Mutations in a minibinder against a halobacterial acetyltransferase

The target is an acetyltransferase from Halobacteria, possibly a single domain of it.

Target sequence: MVRAYEPSDAEDLWTLKRAFERGLGAGTGNEEKEAVYEAKLDESYREEYLDWVGRCITEDRRSVQVGERDDELVGYVFVLPESLAYIWDAAVLNEVYVDPAYRGTDLGDALMEGALAYARDMDLPLDRMVLDVDRENDRAQAFYERWGFEHWGEMVGRDL

Starting binder sequence: SMKEEVRAFLETGDKETWRLIAEAIRRRVEEEGGEVLGMPAYYFHGYLTVYVYYEDPDGERRFLKLRLNEEDIEALLEEGEEMR

The two are predicted to dock like this:
Amino acid sequence: MVRAYEPSDAEDLWTLKRAFERGLGAGTGNEEKEAVYEAKLDESYREEYLDWVGRCITEDRRSVQVGERDDELVGYVFVLPESLAYIWDAAVLNEVYVDPAYRGTDLGDALMEGALAYARDMDLPLDRMVLDVDRENDRAQAFYERWGFEHWGEMVGRDL
Amino acid sequence: SMKEEVRAFLETGDKETWRLIAEAIRRRVEEEGGEVLGMPAYYFHGYLTVYVYYEDPDGERRFLKLRLNEEDIEALLEEGEEMR
């Protein structure tokens, strides 16, 4: 079941967020980088993240949607709400995560359907959703390709 | 003060302040021949994250992900104000 996040879900959401972040750190293949990813998940970060989520759902409850199985949260999707972005040409899929035990089920599709329904309800200049995915995350890339996401181009970096 | 201006911007999302910051970023991209197409941004955990969507001089679609701390934002805002 996919439904809107509620403040009472905060501890479960934080558990999923930590799992999401661990997946990013583990994908680097570098033990020092993994430690850096995990170190940022301190109590101050937790409070700020959940406060940020709270502000997003105050703007629109659909900003964070959760996947529930047997009264446990096993996945989530986080779409940035229109009013908390400074310039929006397109909707931003900020985070999506599914517990490994539920990958290969319809849960990921249900979360994506919820995210897209919210994004389509936004009146944005570009009728488009964008996201940033790690190139080493083959499963996520395959999932996004099945949902019609196309490569926007290569990310490039520079110092300012 | 500039620090107070930046912190107020981060709390309120003041559109005039954002316009100056965005214009400074746009100019830096355009100085290298790019054409900025969009610049969604959000603030979280000490950083303003900006996704700069642009076309390079060859017409290829690119994006730049910036993570800007308060000092970076101050520098960009100051630059934007000097261009007025």

Nothing here is measured in the lab; all structures and outcomes are computational predictions.

Round 1 tests F44Y/F63M. Binder F44, on strand 1, rests against target helix residues Y45, E48, Y49 and W52, while F63, on strand 3, contacts target E154 and M155 and pairs its backbone with V156. In this variant, predicted recognition of the target is poorer than in the starting design, which remains the working design. The complex cannot be modelled reliably, leaving the cause open.

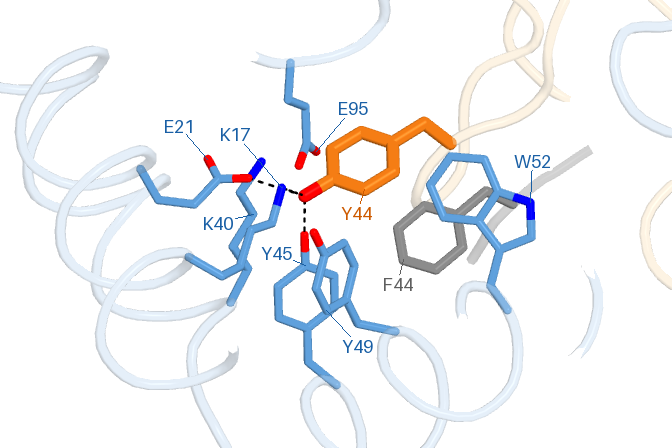
F44Y near target Y45, Y49 and W52, with the old side chain gray, the new one orange and target residues blue. Each close-up shows one of several predicted models, with close polar atoms joined by dashes; a bond that most other predictions lack is treated as absent in the text.

Round 2 tests P40A/H45D. Binder P40, on strand 1, grazes target I87, W88 and V92; loop residue H45 contacts target Y45 and hydrogen-bonds to E48. The pair appears to have little effect on predicted binding and is not kept. Its placement on the target is uncertain, so no structural explanation is available.

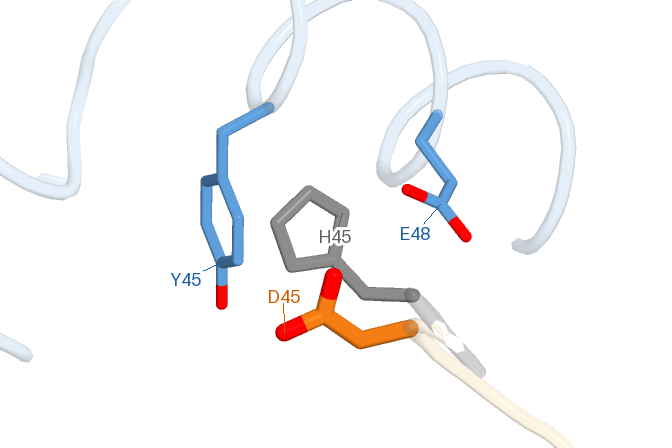
H45D beside target Y45 and E48.

Round 3 tests F63H, replacing the phenyl ring beside target E154 and M155. Taken on its own, F63H appears binding-neutral in the prediction and is not adopted. Histidine retains only the M155 contact, suggesting that the other interactions of F63 contribute little here.

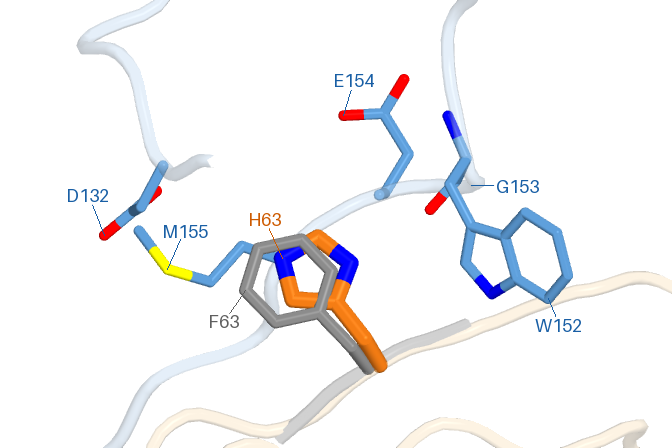
F63H with target W152, E154 and M155.

Round 4 combines W18F/F63L. Binder W18, on helix 2, lies against target Y86, and F63 against E154 and M155. Predicted recognition improves, and the variant becomes the working design. F18 meets target L84 and A85, while L63 only brushes the region around W152 and M155. Target Y86 gains a contact with binder A22 and hydrogen bonds with binder E23 and R26. The smaller ring at 18 may let helix 2 settle closer, although neither mutation is tested alone.

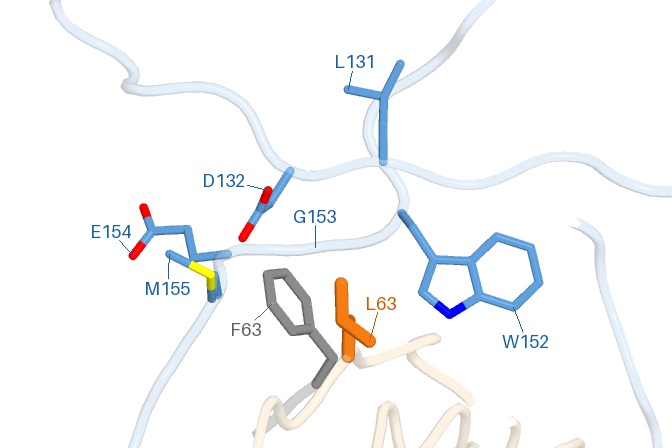
F63L among target L131, W152, E154 and M155.

Round 5 tests P40S, at a strand 1 proline now touching target V92. The mutation appears to improve predicted binding greatly and is carried forward. The binder shifts: S40 sits against target W88 and hydrogen-bonds to the backbone of D89 and A90, while binder M39 pairs its backbone with D89. Binder F9 and F18 leave the target's L84–A85 region for Y86 and I87, respectively. Serine supplies a hydroxyl and a backbone NH that proline lacks, which probably helps the strand align with the target.

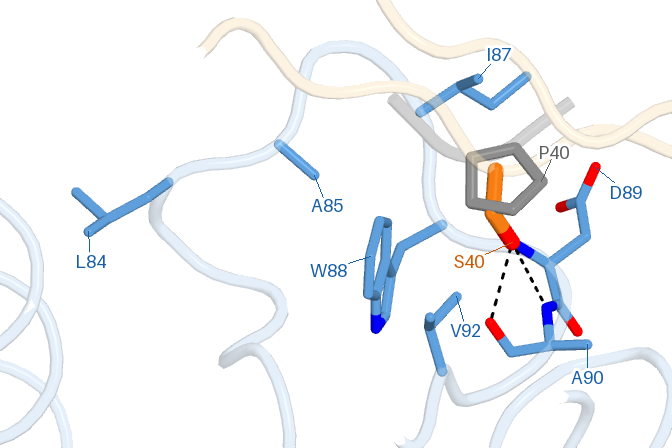
P40S with target W88, D89, A90 and V92.

Round 6 tests Y43F/R62V. Binder Y43, on strand 1, contacts target Y86, and R62, on strand 3, skims W152 and G153. Together, the mutations appear to disfavor binding in the model and are dropped. F43 still meets Y86, V62 rests on G153, and binder R61 gains a backbone hydrogen bond to G153, but binder Y51 loses target V130. That lost hydrophobic contact may contribute, though the contacts give no clear explanation.

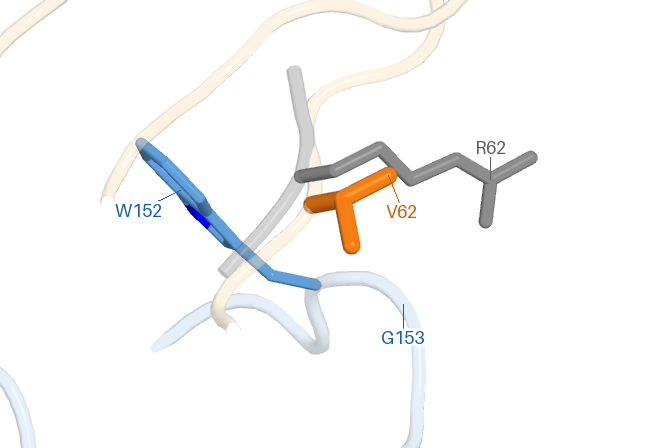
R62V next to target W152 and G153.

Round 7 tests L37Y/R61E. Binder L37, on strand 1, scarcely reaches target L126; R61, on strand 3, leans on target W152 with its positive charge close to R128. Predicted recognition is better than in the working design, and both mutations are kept. Y37 fits against L126 and hydrogen-bonds to R128, while E61 forms a salt bridge with that arginine. Closer packing and the replacement of repulsion by attraction could both contribute.

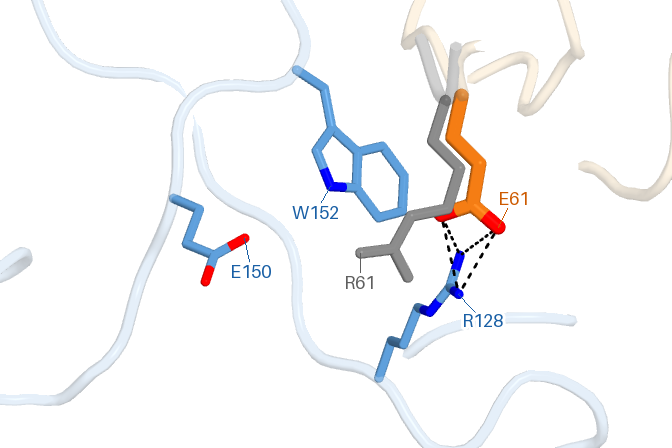
R61E with target R128, E150 and W152.

Round 8 tests H45D alone, at the loop histidine that touches target Y45 and hydrogen-bonds to E48. It appears to have essentially no effect on predicted binding and is not retained. Aspartate keeps the Y45 contact but loses the hydrogen bonds and places a negative charge near E48. Solvent may screen this repulsion.

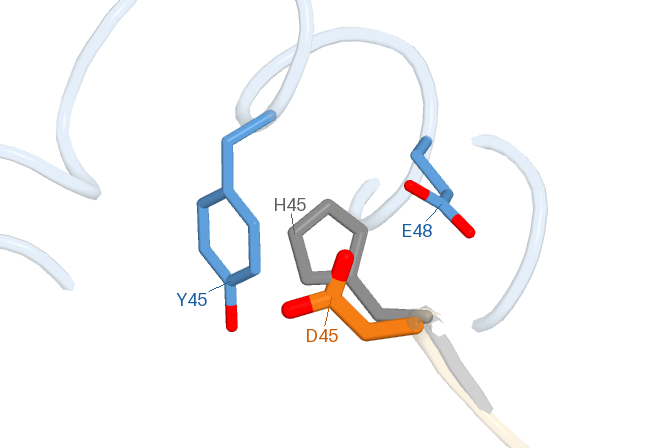
H45D with target Y45 and E48.

Round 9 tests E32R/Y37L. Binder E32, on helix 2, now has no consistent target partner, whereas Y37 engages L126 and R128. The combination is predicted to disfavor binding and is set aside. R32 also finds no partner, and L37 makes only marginal contact with L126, without the R128 hydrogen bond. Losing tyrosine is the likelier cause, although the added positive charge could matter.

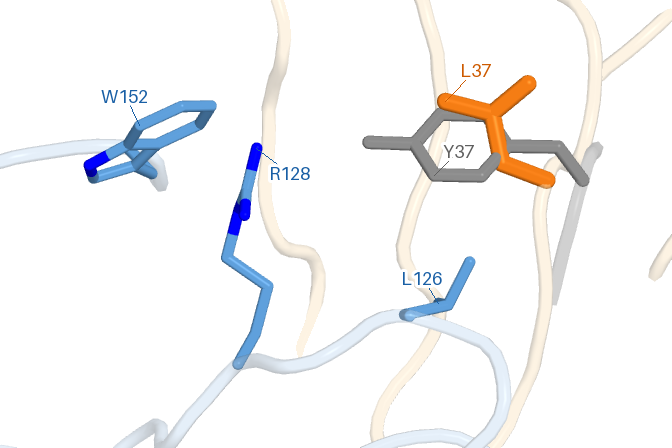
Y37L near target L126 and R128.

Round 10 tests F9L/K65E. Binder F9, on helix 1, contacts target Y86; K65, on strand 3, lies along target M155 and forms a salt bridge with D132. Predicted recognition is far poorer than in the working design, which stays in place. E65 keeps the M155 contact but faces D132 with a like charge. L9 no longer holds Y86, and binder A41, Y43 and L48 lose it too. Both charge repulsion and disruption around Y86 are plausible causes.

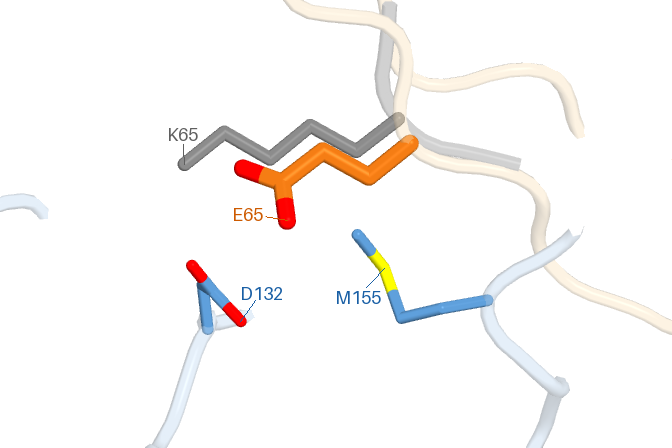
K65E beside target D132 and M155.

Round 11 tests H45N, again at the histidine adjoining target Y45 and E48. Modelled binding appears about unchanged, and histidine stays. Asparagine contacts only Y45. As with aspartate, the result suggests that hydrogen bonding to E48 is dispensable.

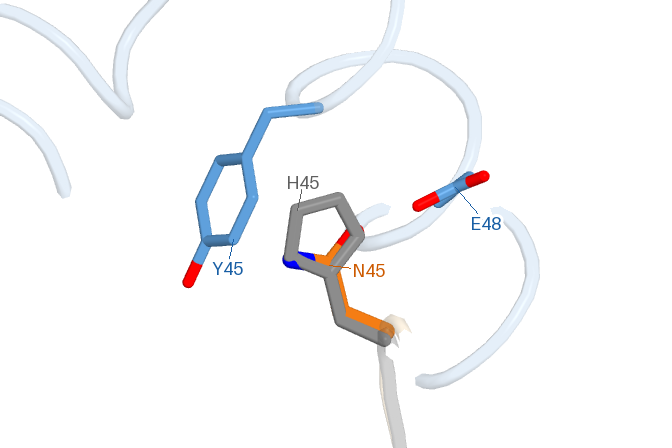
H45N alongside target Y45 and E48.

Round 12 tests S40P/E81K. Binder S40 contacts target W88 and hydrogen-bonds to the A90 backbone; E81, on helix 3, has no regular target contact. The pair appears to disfavor predicted binding strongly and is discarded. No dependable binding geometry emerges. Since it reverses the substitution from round 5, the returning proline is the likely cause.

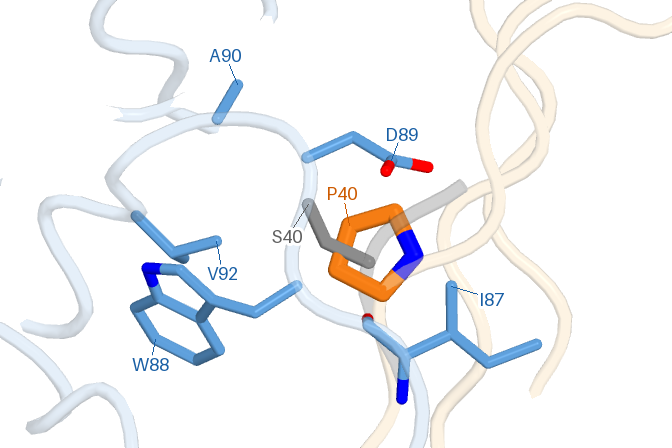
S40P with target W88, D89 and A90.

Round 13 tests S40A/D72E, changing the serine at target W88 and A90 and a helix 3 aspartate that grazes target L160. In this variant, predicted recognition is far poorer, so neither mutation is kept. A40 still touches W88 but loses the A90 hydrogen bond, and E72 has no lasting contact. This suggests that serine offers more than the absence of proline, with its hydroxyl mattering too, though D72E may share responsibility.

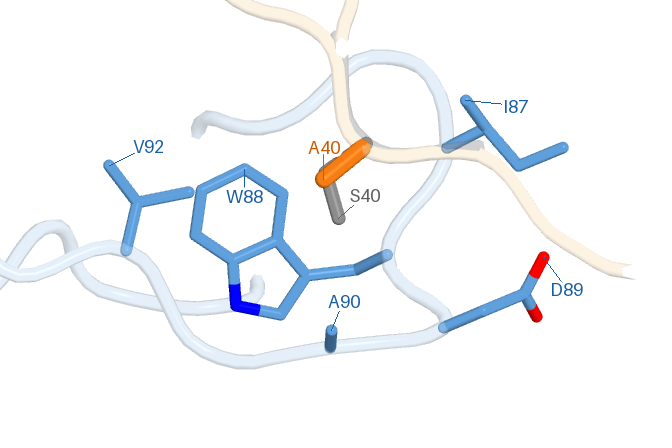
S40A against target W88, D89 and A90.

Round 14 tests R28W/Y37V. Binder R28, on helix 2, rests on target L160, and Y37 spans L126 and R128. The pair appears to impair predicted binding and is not carried forward. W28 fails to keep the L160 contact, while the short valine hardly reaches L126 and has no hydroxyl for R128. Either loss could explain the decline.

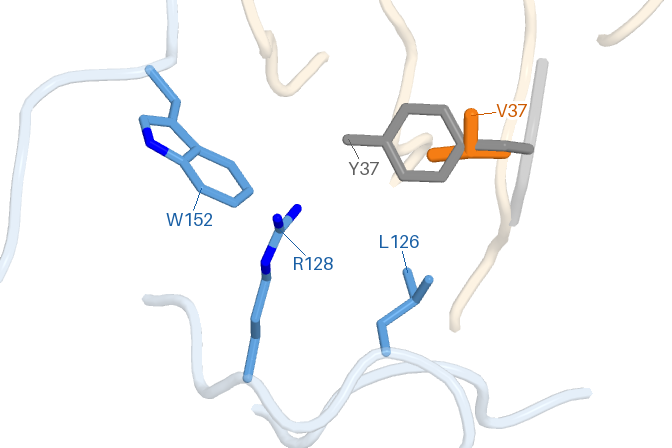
Y37V near target L126 and R128.

Round 15 tests Y37I/Y51L, replacing the binder tyrosine at target L126 and R128 and another, on strand 2, that covers target V92 and V130. Taken together, these mutations are predicted to disfavor binding, and both tyrosines stay. I37 only skims L126, and L51 retains V92 but loses V130. The aliphatic side chains probably lack the reach of the rings.

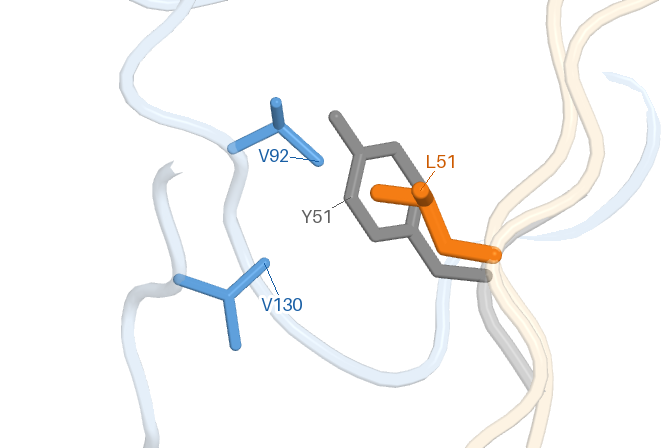
Y51L with target V92 and V130.

Round 16 tests F44W/Y53R. Binder F44 sits among target Y45, E48, Y49 and W52; Y53, on strand 2, covers target A90, L126 and V130. Predicted recognition is far poorer than in the working design, which is retained. The binder cannot be placed with confidence. Tryptophan might crowd its site, or arginine might bring charge onto a nonpolar patch, but these possibilities remain unresolved.

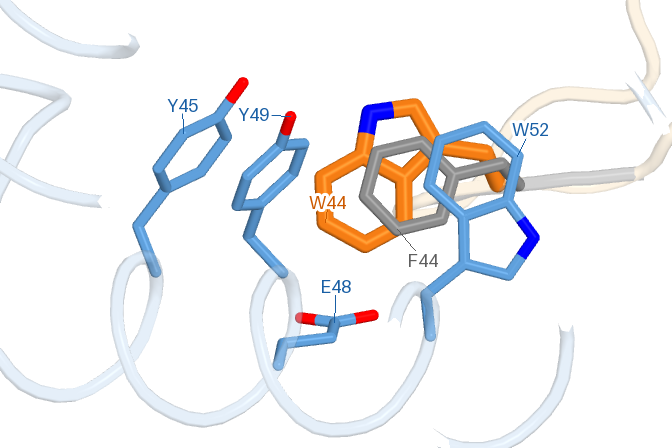
F44W among target Y45, E48, Y49 and W52.

Round 17 tests F44N alone, at the same cluster of target aromatics. It appears to impair predicted binding and is not adopted. Asparagine touches W52 and hydrogen-bonds to target R55, but gives up Y45, E48 and Y49, and binder H45 also loses target Y45. The new polar bond apparently does not compensate for the lost aromatic packing.

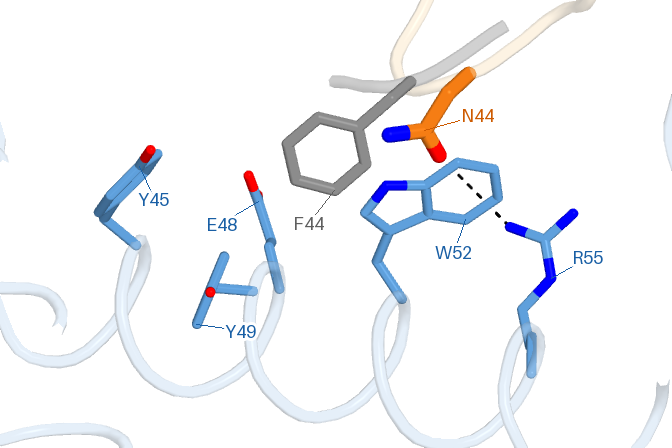
F44N with target Y45, Y49, W52 and R55.

The best design overall is that of round 7, carrying W18F/L37Y/P40S/R61E/F63L. Its interface is modelled with confidence, and its predicted binding is far better than that of the starting design.

Final binder sequence: SMKEEVRAFLETGDKETFRLIAEAIRRRVEEEGGEVYGMSAYYFHGYLTVYVYYEDPDGEERLLKLRLNEEDIEALLEEGEEMR

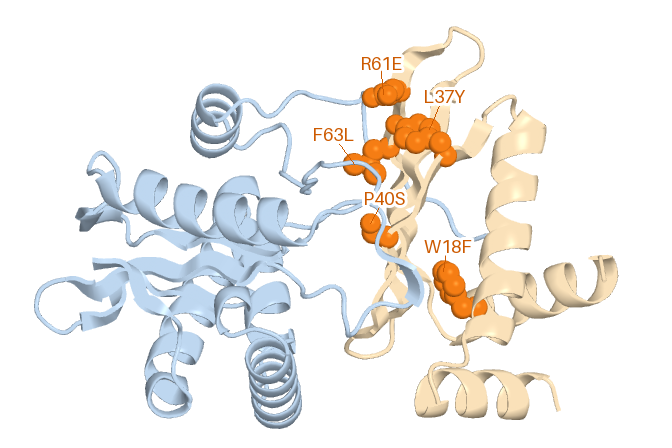
The whole final complex, with the target pale blue, the binder pale orange and side chains that differ from the start shown as orange spheres.

The predictions favor a binder whose strand 1 pairs, through M39 and A41, with the target backbone at Y86, I87 and D89. Serine at binder position 40, small and able to hydrogen-bond to target A90, has the clearest individual support. Around that strand, they favor phenylalanine at 44 against the target's aromatic helix face, tyrosine at 37 for target L126 and R128, and aromatics at 9, 18 and 43 around target Y86. Binder tyrosines 51 and 53 and leucine 63 cover the nonpolar surface around target V130. Charges are best complementary, with an acid at binder 61 facing R128 and a base at 65 facing D132, while binder position 45 tolerates histidine, aspartate or asparagine.

The predictions argue against proline at 40 and a small polar residue at 44. Less firmly, because the evidence comes from paired mutations, they also disfavor alanine at 40, other aromatics at 44, aliphatic residues at 9, 37 and 51, arginine at 53, and like charges opposite target R128 or D132.